The target is holo-[acyl-carrier-protein] synthase.

Target sequence: MIVGTGTDLTEIDRIANSIERFGERFLQRIYTAGEIHYCLKKKNSAESLAARFAAKEAGAKALGTGIAKGVSWQEIEVTHLPGGRPAVRFHGRAAERAAAMGVTSSHLSLSHSRAMAIATVILESH

Starting minibinder sequence: SPLSVEEYAQMAQKFIEEGKSIIKNVKKYSKEEKEAKMDRAVDVVQLLQWIKKDVIDLLEDEDAKNRLLSLFKEAKGLMYEAWELLQQ

Backbone model:
Amino acid sequence: MIVGTGTDLTEIDRIANSIERFGERFLQRIYTAGEIHYCLKKKNSAESLAARFAAKEAGAKALGTGIAKGVSWQEIEVTHLPGGRPAVRFHGRAAERAAAMGVTSSHLSLSHSRAMAIATVILESH
Amino acid sequence: SPLSVEEYAQMAQKFIEEGKSIIKNVKKYSKEEKEAKMDRAVDVVQLLQWIKKDVIDLLEDEDAKNRLLSLFKEAKGLMYEAWELLQQ
């Protein structure tokens, strides 16, 4: 049973501009250390970071909270399953909300064009 | 959104005042206070951009949209200026 869904679009240039403006402090406020490590290895790190930003917003929409009520950007983490598929993981307040909704599994899809990153999150209860 | 146009305008005005206060007082801040204000500036800019994308850009009322865009641009500009000074 689907209990939450969220989709978000993030401009890659918005992320690139935030990195140019704020540098490492932007990364540390928004992303986990694992996400930073993974994304900075990529040839187009702004693209990879924008996809994770979109995933965090999509996850927050799927929880019904947005980035509010104590849920922070870092509490919605993009990880990878065996085989390299991206997955979403919730921590802290986001995890508490997911548990309250009865979430037992989550699904993440990432894509991008030249200008935009897109993410979709689906939350299920079994 | 549960917030009205006026409530978003008041939020932006508070960020404008916060940005101006940081700029005015930056030379008086301790190292720890500067670090906290730098984190705050990043957070406020990300919040303003999110509200613009998810709320303001979707408004049909042209006058309300233009009013909020102007306030949000001013608030963001002040936070960018505060950021530059905080790094000194």

Every structure and effect described here was predicted by computation, and none was measured.

The first candidate changed the binder's V to M at position 45 and Y to L at position 80. Both original residues lay against target F22, and Y80 also against target R21. Predicted affinity decreased relative to the starting design, which remained the reference, meaning the best design so far. The binder could not be placed reliably, leaving the cause unclear.

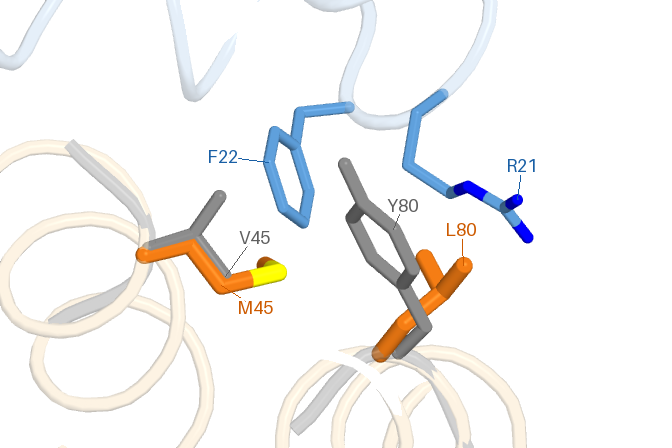
V to M at position 45 and Y to L at position 80 are overlaid on the reference pose near target R21 and F22, with old side chains gray, new ones orange and target residues blue. Throughout, dashed lines are the polar contacts of just the one model drawn; the text counts only contacts that most of the models share.

Next came D to E at position 43, where the aspartate formed a salt bridge with target R29. This was predicted to destabilize the complex greatly, and no dependable pose emerged. Since the charge was unchanged, side-chain length probably mattered.

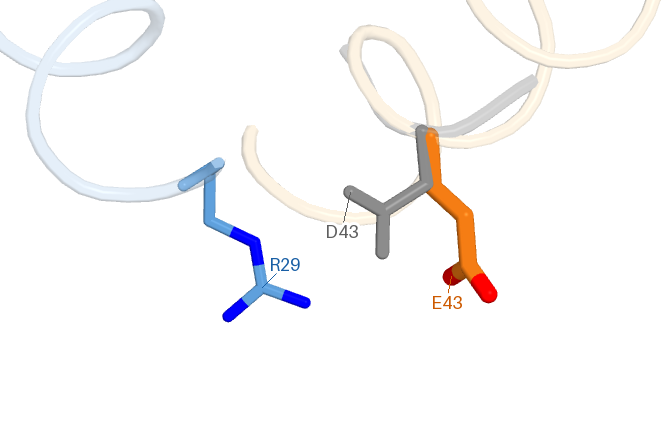
D to E at position 43 is overlaid on the reference pose beside target R29.

Q to L at position 46 was paired with W to M at position 83. Q46 hydrogen-bonded to target R14 and touched target F26 and I30, while W83 bonded to the target's R21 backbone and rested against its F22 and R25. Predicted affinity decreased, and the placement became uncertain. Neither new side chain could make the old hydrogen bonds, which may have contributed.

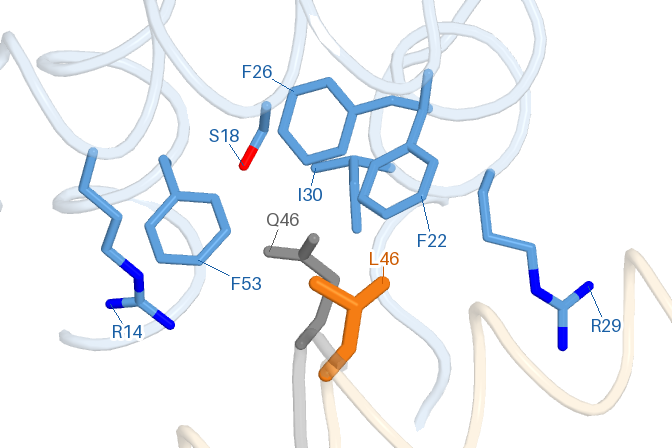
Q to L at position 46 is shown with target residues including R14, F26 and I30.

Another candidate combined D to L at position 43 with Q to K at position 46, replacing the partners of target R29 and R14. Predicted affinity fell sharply. There was no trustworthy pose, but removing an acid and adding a base plausibly suited this arginine-rich surface poorly.

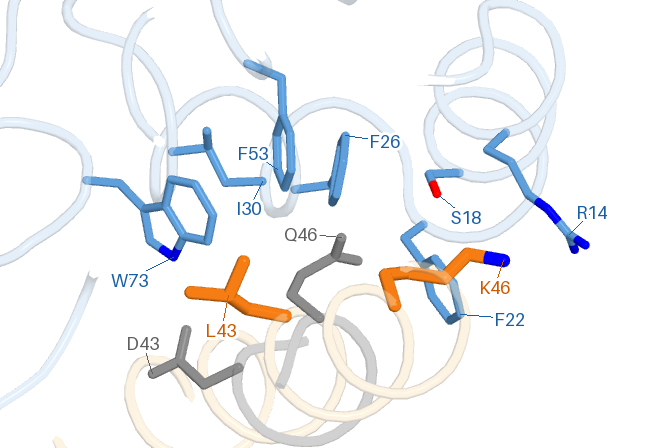
D to L at position 43 and Q to K at position 46 appear with target residues including R14, F26 and I30.

V to M at position 45 returned alongside E to D at position 84. V45 touched target F22, and E84 formed a salt bridge with target R21. Predicted affinity was essentially unchanged, and the reference stayed. The binder adopted a different pose in which neither new residue consistently reached the target, so this said little about the original interface.

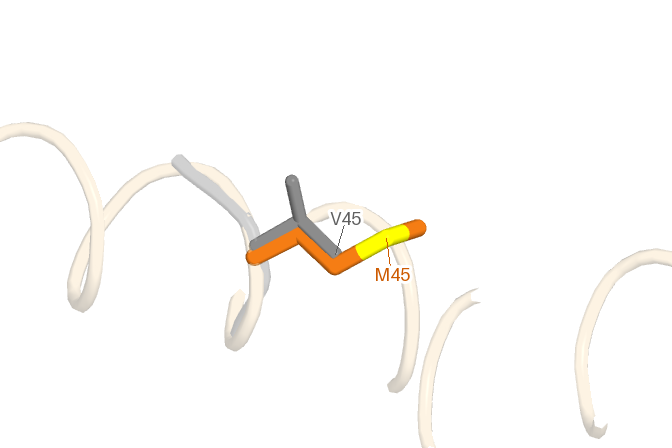
V to M at position 45 is shown with the old binder overlaid on the new pose and no target residue close enough to draw.

E to L at position 35 came with Q to R at position 46. E35 had a salt bridge to target R25, and Q46 its hydrogen bond to target R14. The pair was predicted to destabilize the complex severely. With the pose unresolved, loss of the bridge and repulsion between arginines were both possible causes.

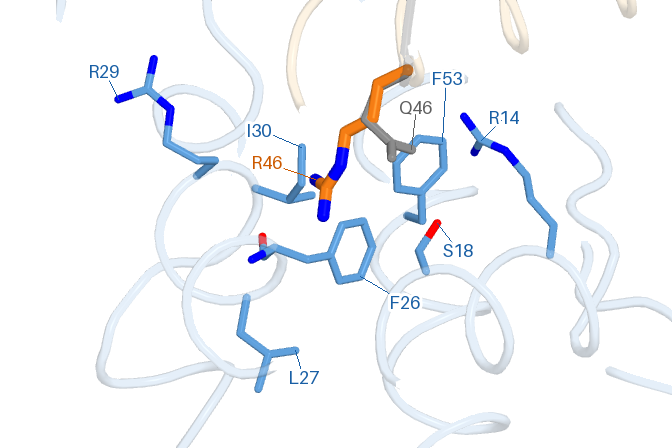
Q to R at position 46 is overlaid on the reference pose near target R14, F26, R29 and I30.

Q to L at position 49 altered a helix 2 residue that both leaned on and hydrogen-bonded to target R14. Predicted affinity increased greatly, and this candidate became the reference. L49 still lay against that arginine, binder V42 gained contact with target R25, and binder K53 came near the like-charged target K61. Leucine may have suited the hydrocarbon stretch of the arginine, and its preference for helices could also have helped.

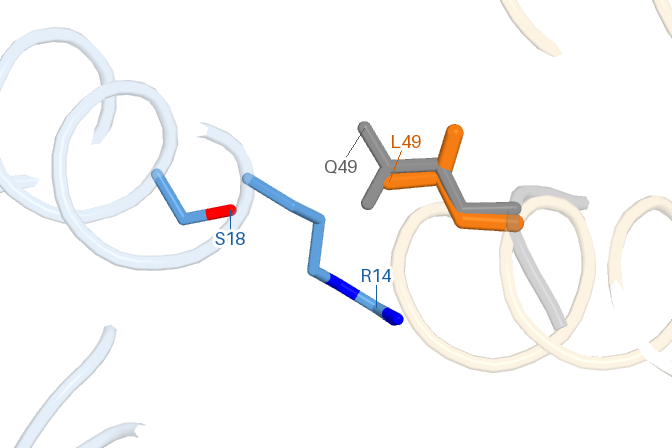
Q to L at position 49 is shown beside target R14 and S18.

On that background, E to L at position 35 was combined with K to G at position 53. E35 paired with target R25, while K53 formed a salt bridge with target D8 and a hydrogen bond to the target's L9 backbone. Predicted affinity dropped steeply. L35 only grazed target R25, G53 made no lasting contact, and binder V42 lost its contact with R25. Losing both salt bridges was a likely cause, and glycine may also have loosened the helix.

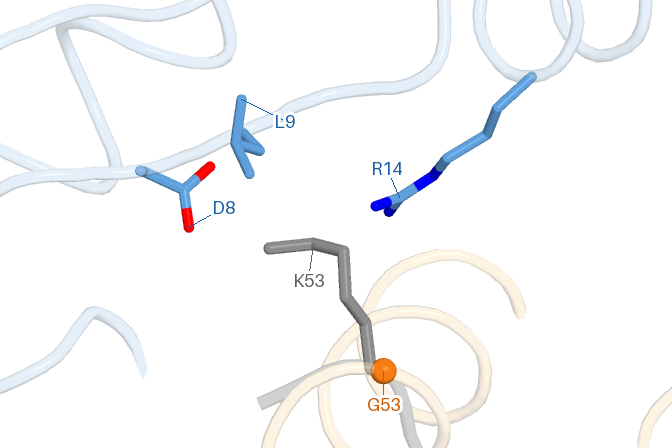
K to G at position 53 is shown with target D8, L9 and R14.

The next candidate carried Q to T at position 46 and Q to K at position 87. In the reference, Q46 hydrogen-bonded to target R14 and S18 and touched target F26, I30 and W73, whereas Q87 had no regular partner. The edits were predicted to stabilize the complex, and both entered the reference. T46 nestled against target I30, F53 and W73, while K87 stayed unengaged. A compact, branched side chain may have fitted that hydrophobic patch well, although neither edit was tested alone.

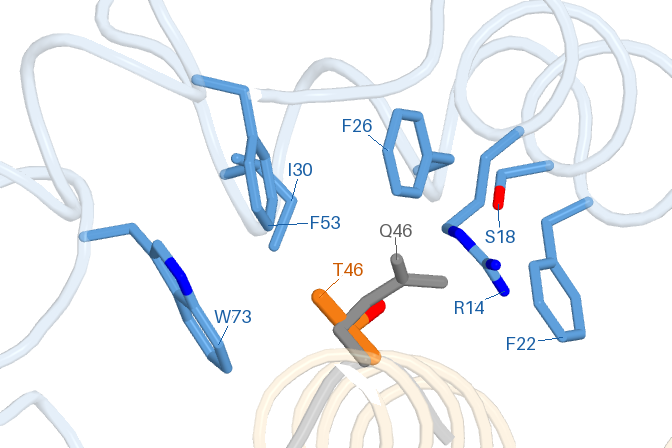
Q to T at position 46 is shown among target residues including R14, I30, F53 and W73.

D to R at position 39 replaced an aspartate that bridged target R25 and R29. A large decrease in predicted affinity followed, with no convincing placement of the binder. The charge reversal probably turned attraction to those arginines into repulsion.

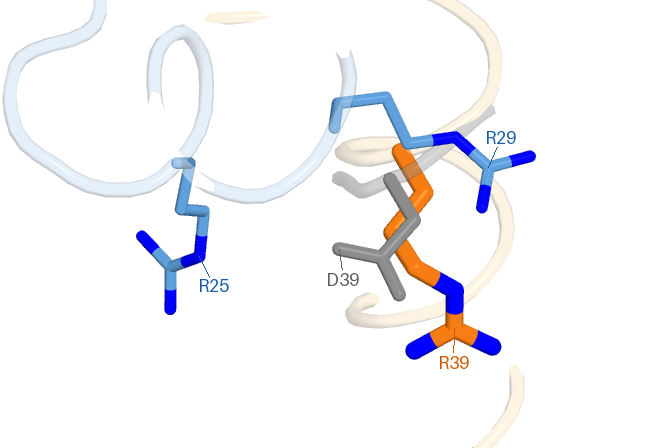
D to R at position 39 is shown with target R25 and R29.

W to S at position 50 was tried with Y to W at position 80. W50 lay against target F53 and E57, and Y80 against target R21 and F22. Predicted affinity increased, making this the reference. S50 hydrogen-bonded to target R14 and E57, and W80 kept the tyrosine's partners. Binder T46 gained a backbone hydrogen bond to target R14, while binder E84 lost its bridge to target R21. The benefit could have come from a small hydroxyl group among charged residues, a broader aromatic ring, or both.

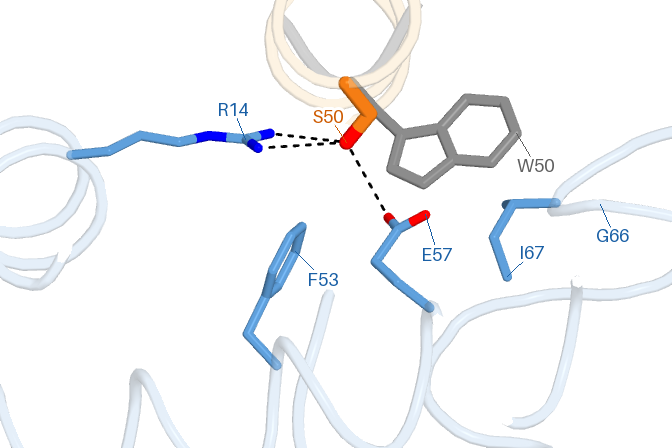
W to S at position 50 is shown near target R14, F53 and E57.

E to D at position 35 shortened an acid paired with target R25. Predicted affinity held about level, so the reference kept E35. D35 preserved the salt bridge, suggesting that either length could serve here.

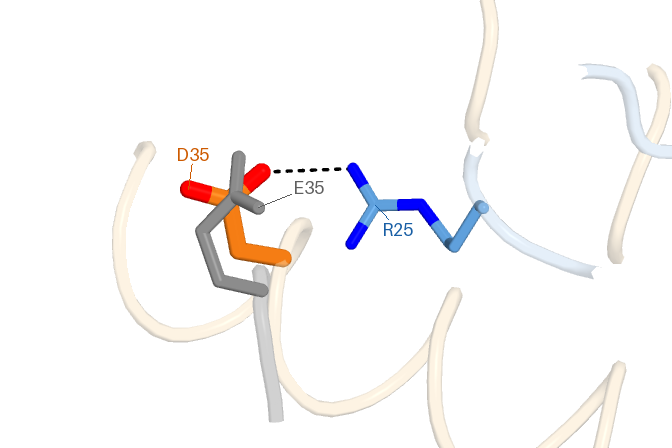
E to D at position 35 is shown beside target R25.

T to M at position 46 accompanied S to T at position 50. T46 touched target I30, F53 and W73, and S50 bonded to target R14 and E57. Together they were predicted to destabilize the complex. The old contacts survived, and binder M46, T50 and L47 added packing against target F26, E57 and A68, respectively. The contacts therefore did not explain the decrease.

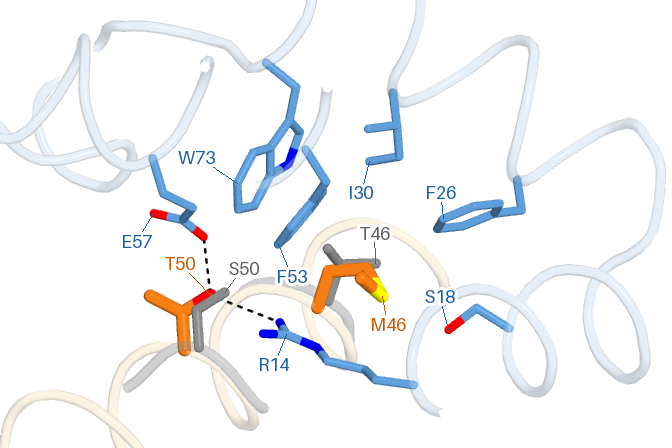
T to M at position 46 and S to T at position 50 appear with target residues including R14, F26, F53 and E57.

A to L at position 41 enlarged a residue that only brushed target F22. The predicted stability of the complex was much the same, and the edit was not kept. Leucine made equally marginal contact, probably because this position lay at the fringe of the interface.

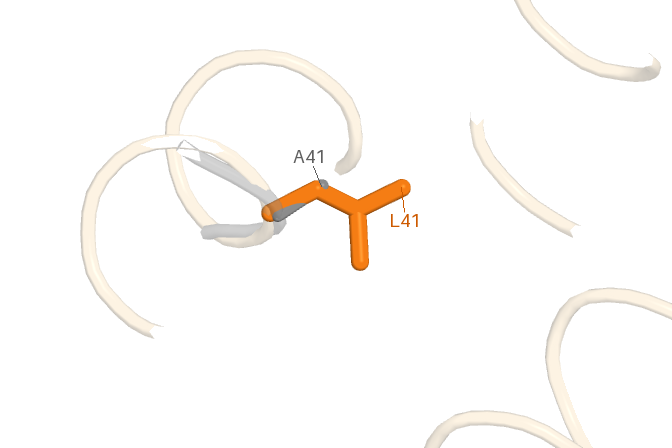
A to L at position 41 is shown with no target residue near enough to draw.

T to A at position 46 was coupled with W to Y at position 83. T46 sat against target I30, F53 and W73, and W83 against target F22 and R25. Predicted affinity decreased. A46 retained target W73 and the backbone bond to target R14 but lost I30 and F53. Y83 kept the tryptophan's partners and added a hydrogen bond to the target's F22 backbone. Reduced packing at position 46 was a plausible cause, though the smaller ring may have contributed.

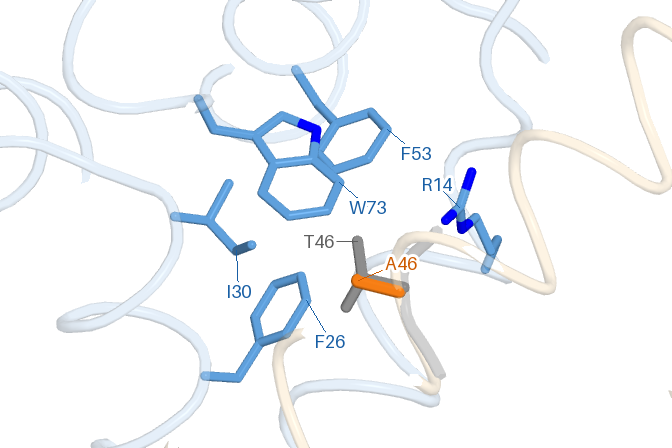
T to A at position 46 is shown with target R14, F26, I30, F53 and W73.

S to Y at position 1 came with T to D at position 46. S1, in a loop, skimmed target G64 and T65, while T46 occupied the hydrophobic patch. This candidate was predicted to destabilize the complex strongly and gave no reliable pose. Burying a charge among nonpolar residues could have been costly, but an effect of the tyrosine could not be excluded.

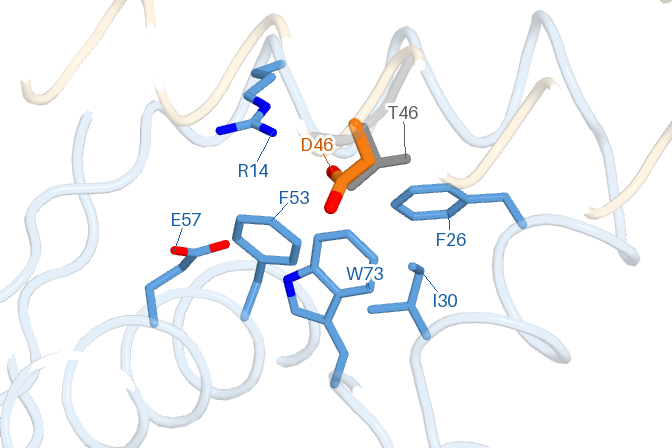
T to D at position 46 is overlaid on the reference pose near target I30, F53, E57 and W73.

The best design overall carried Q to T at position 46, Q to L at position 49, W to S at position 50, Y to W at position 80 and Q to K at position 87. Its predicted affinity was far above that of the start, and its interface was modelled with confidence.

Final sequence: SPLSVEEYAQMAQKFIEEGKSIIKNVKKYSKEEKEAKMDRAVDVVTLLLSIKKDVIDLLEDEDAKNRLLSLFKEAKGLMWEAWELLKQ

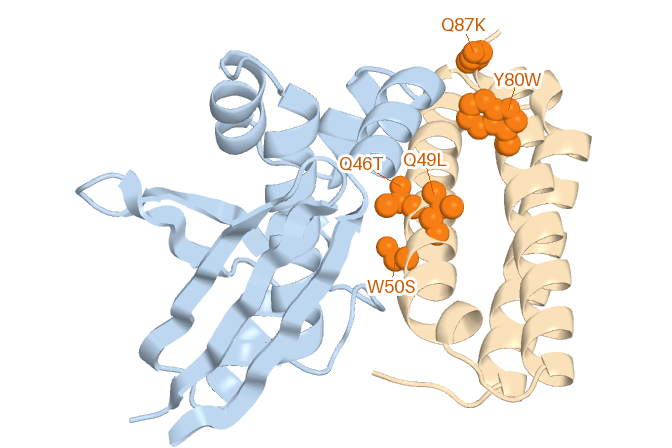
The whole final complex is shown with the target pale blue, the binder pale orange and side chains that differ from the start as orange spheres.

The predictions favored a binder whose second helix offered acids to target R25 and R29, with E or D at position 35 and D at positions 39 and 43. Binder M38, V42 and V45, along with W80 and W83 on the third helix, supplied nonpolar and aromatic surface around target F22 and R25. Threonine at position 46 fitted against target I30, F53 and W73, serine at position 50 linked target R14 and E57, and binder K53 and D54 paired with target D8 and K61. Leucine at position 49 gave the only predicted gain traceable to a single edit, although it was not among the final model's main contacts.

The predictions disfavored a positive charge at position 39 and a longer acid at position 43. Candidates with a charged residue at position 46, or with leucine at 35 and glycine at 53, also fared much worse, though that evidence came from paired edits.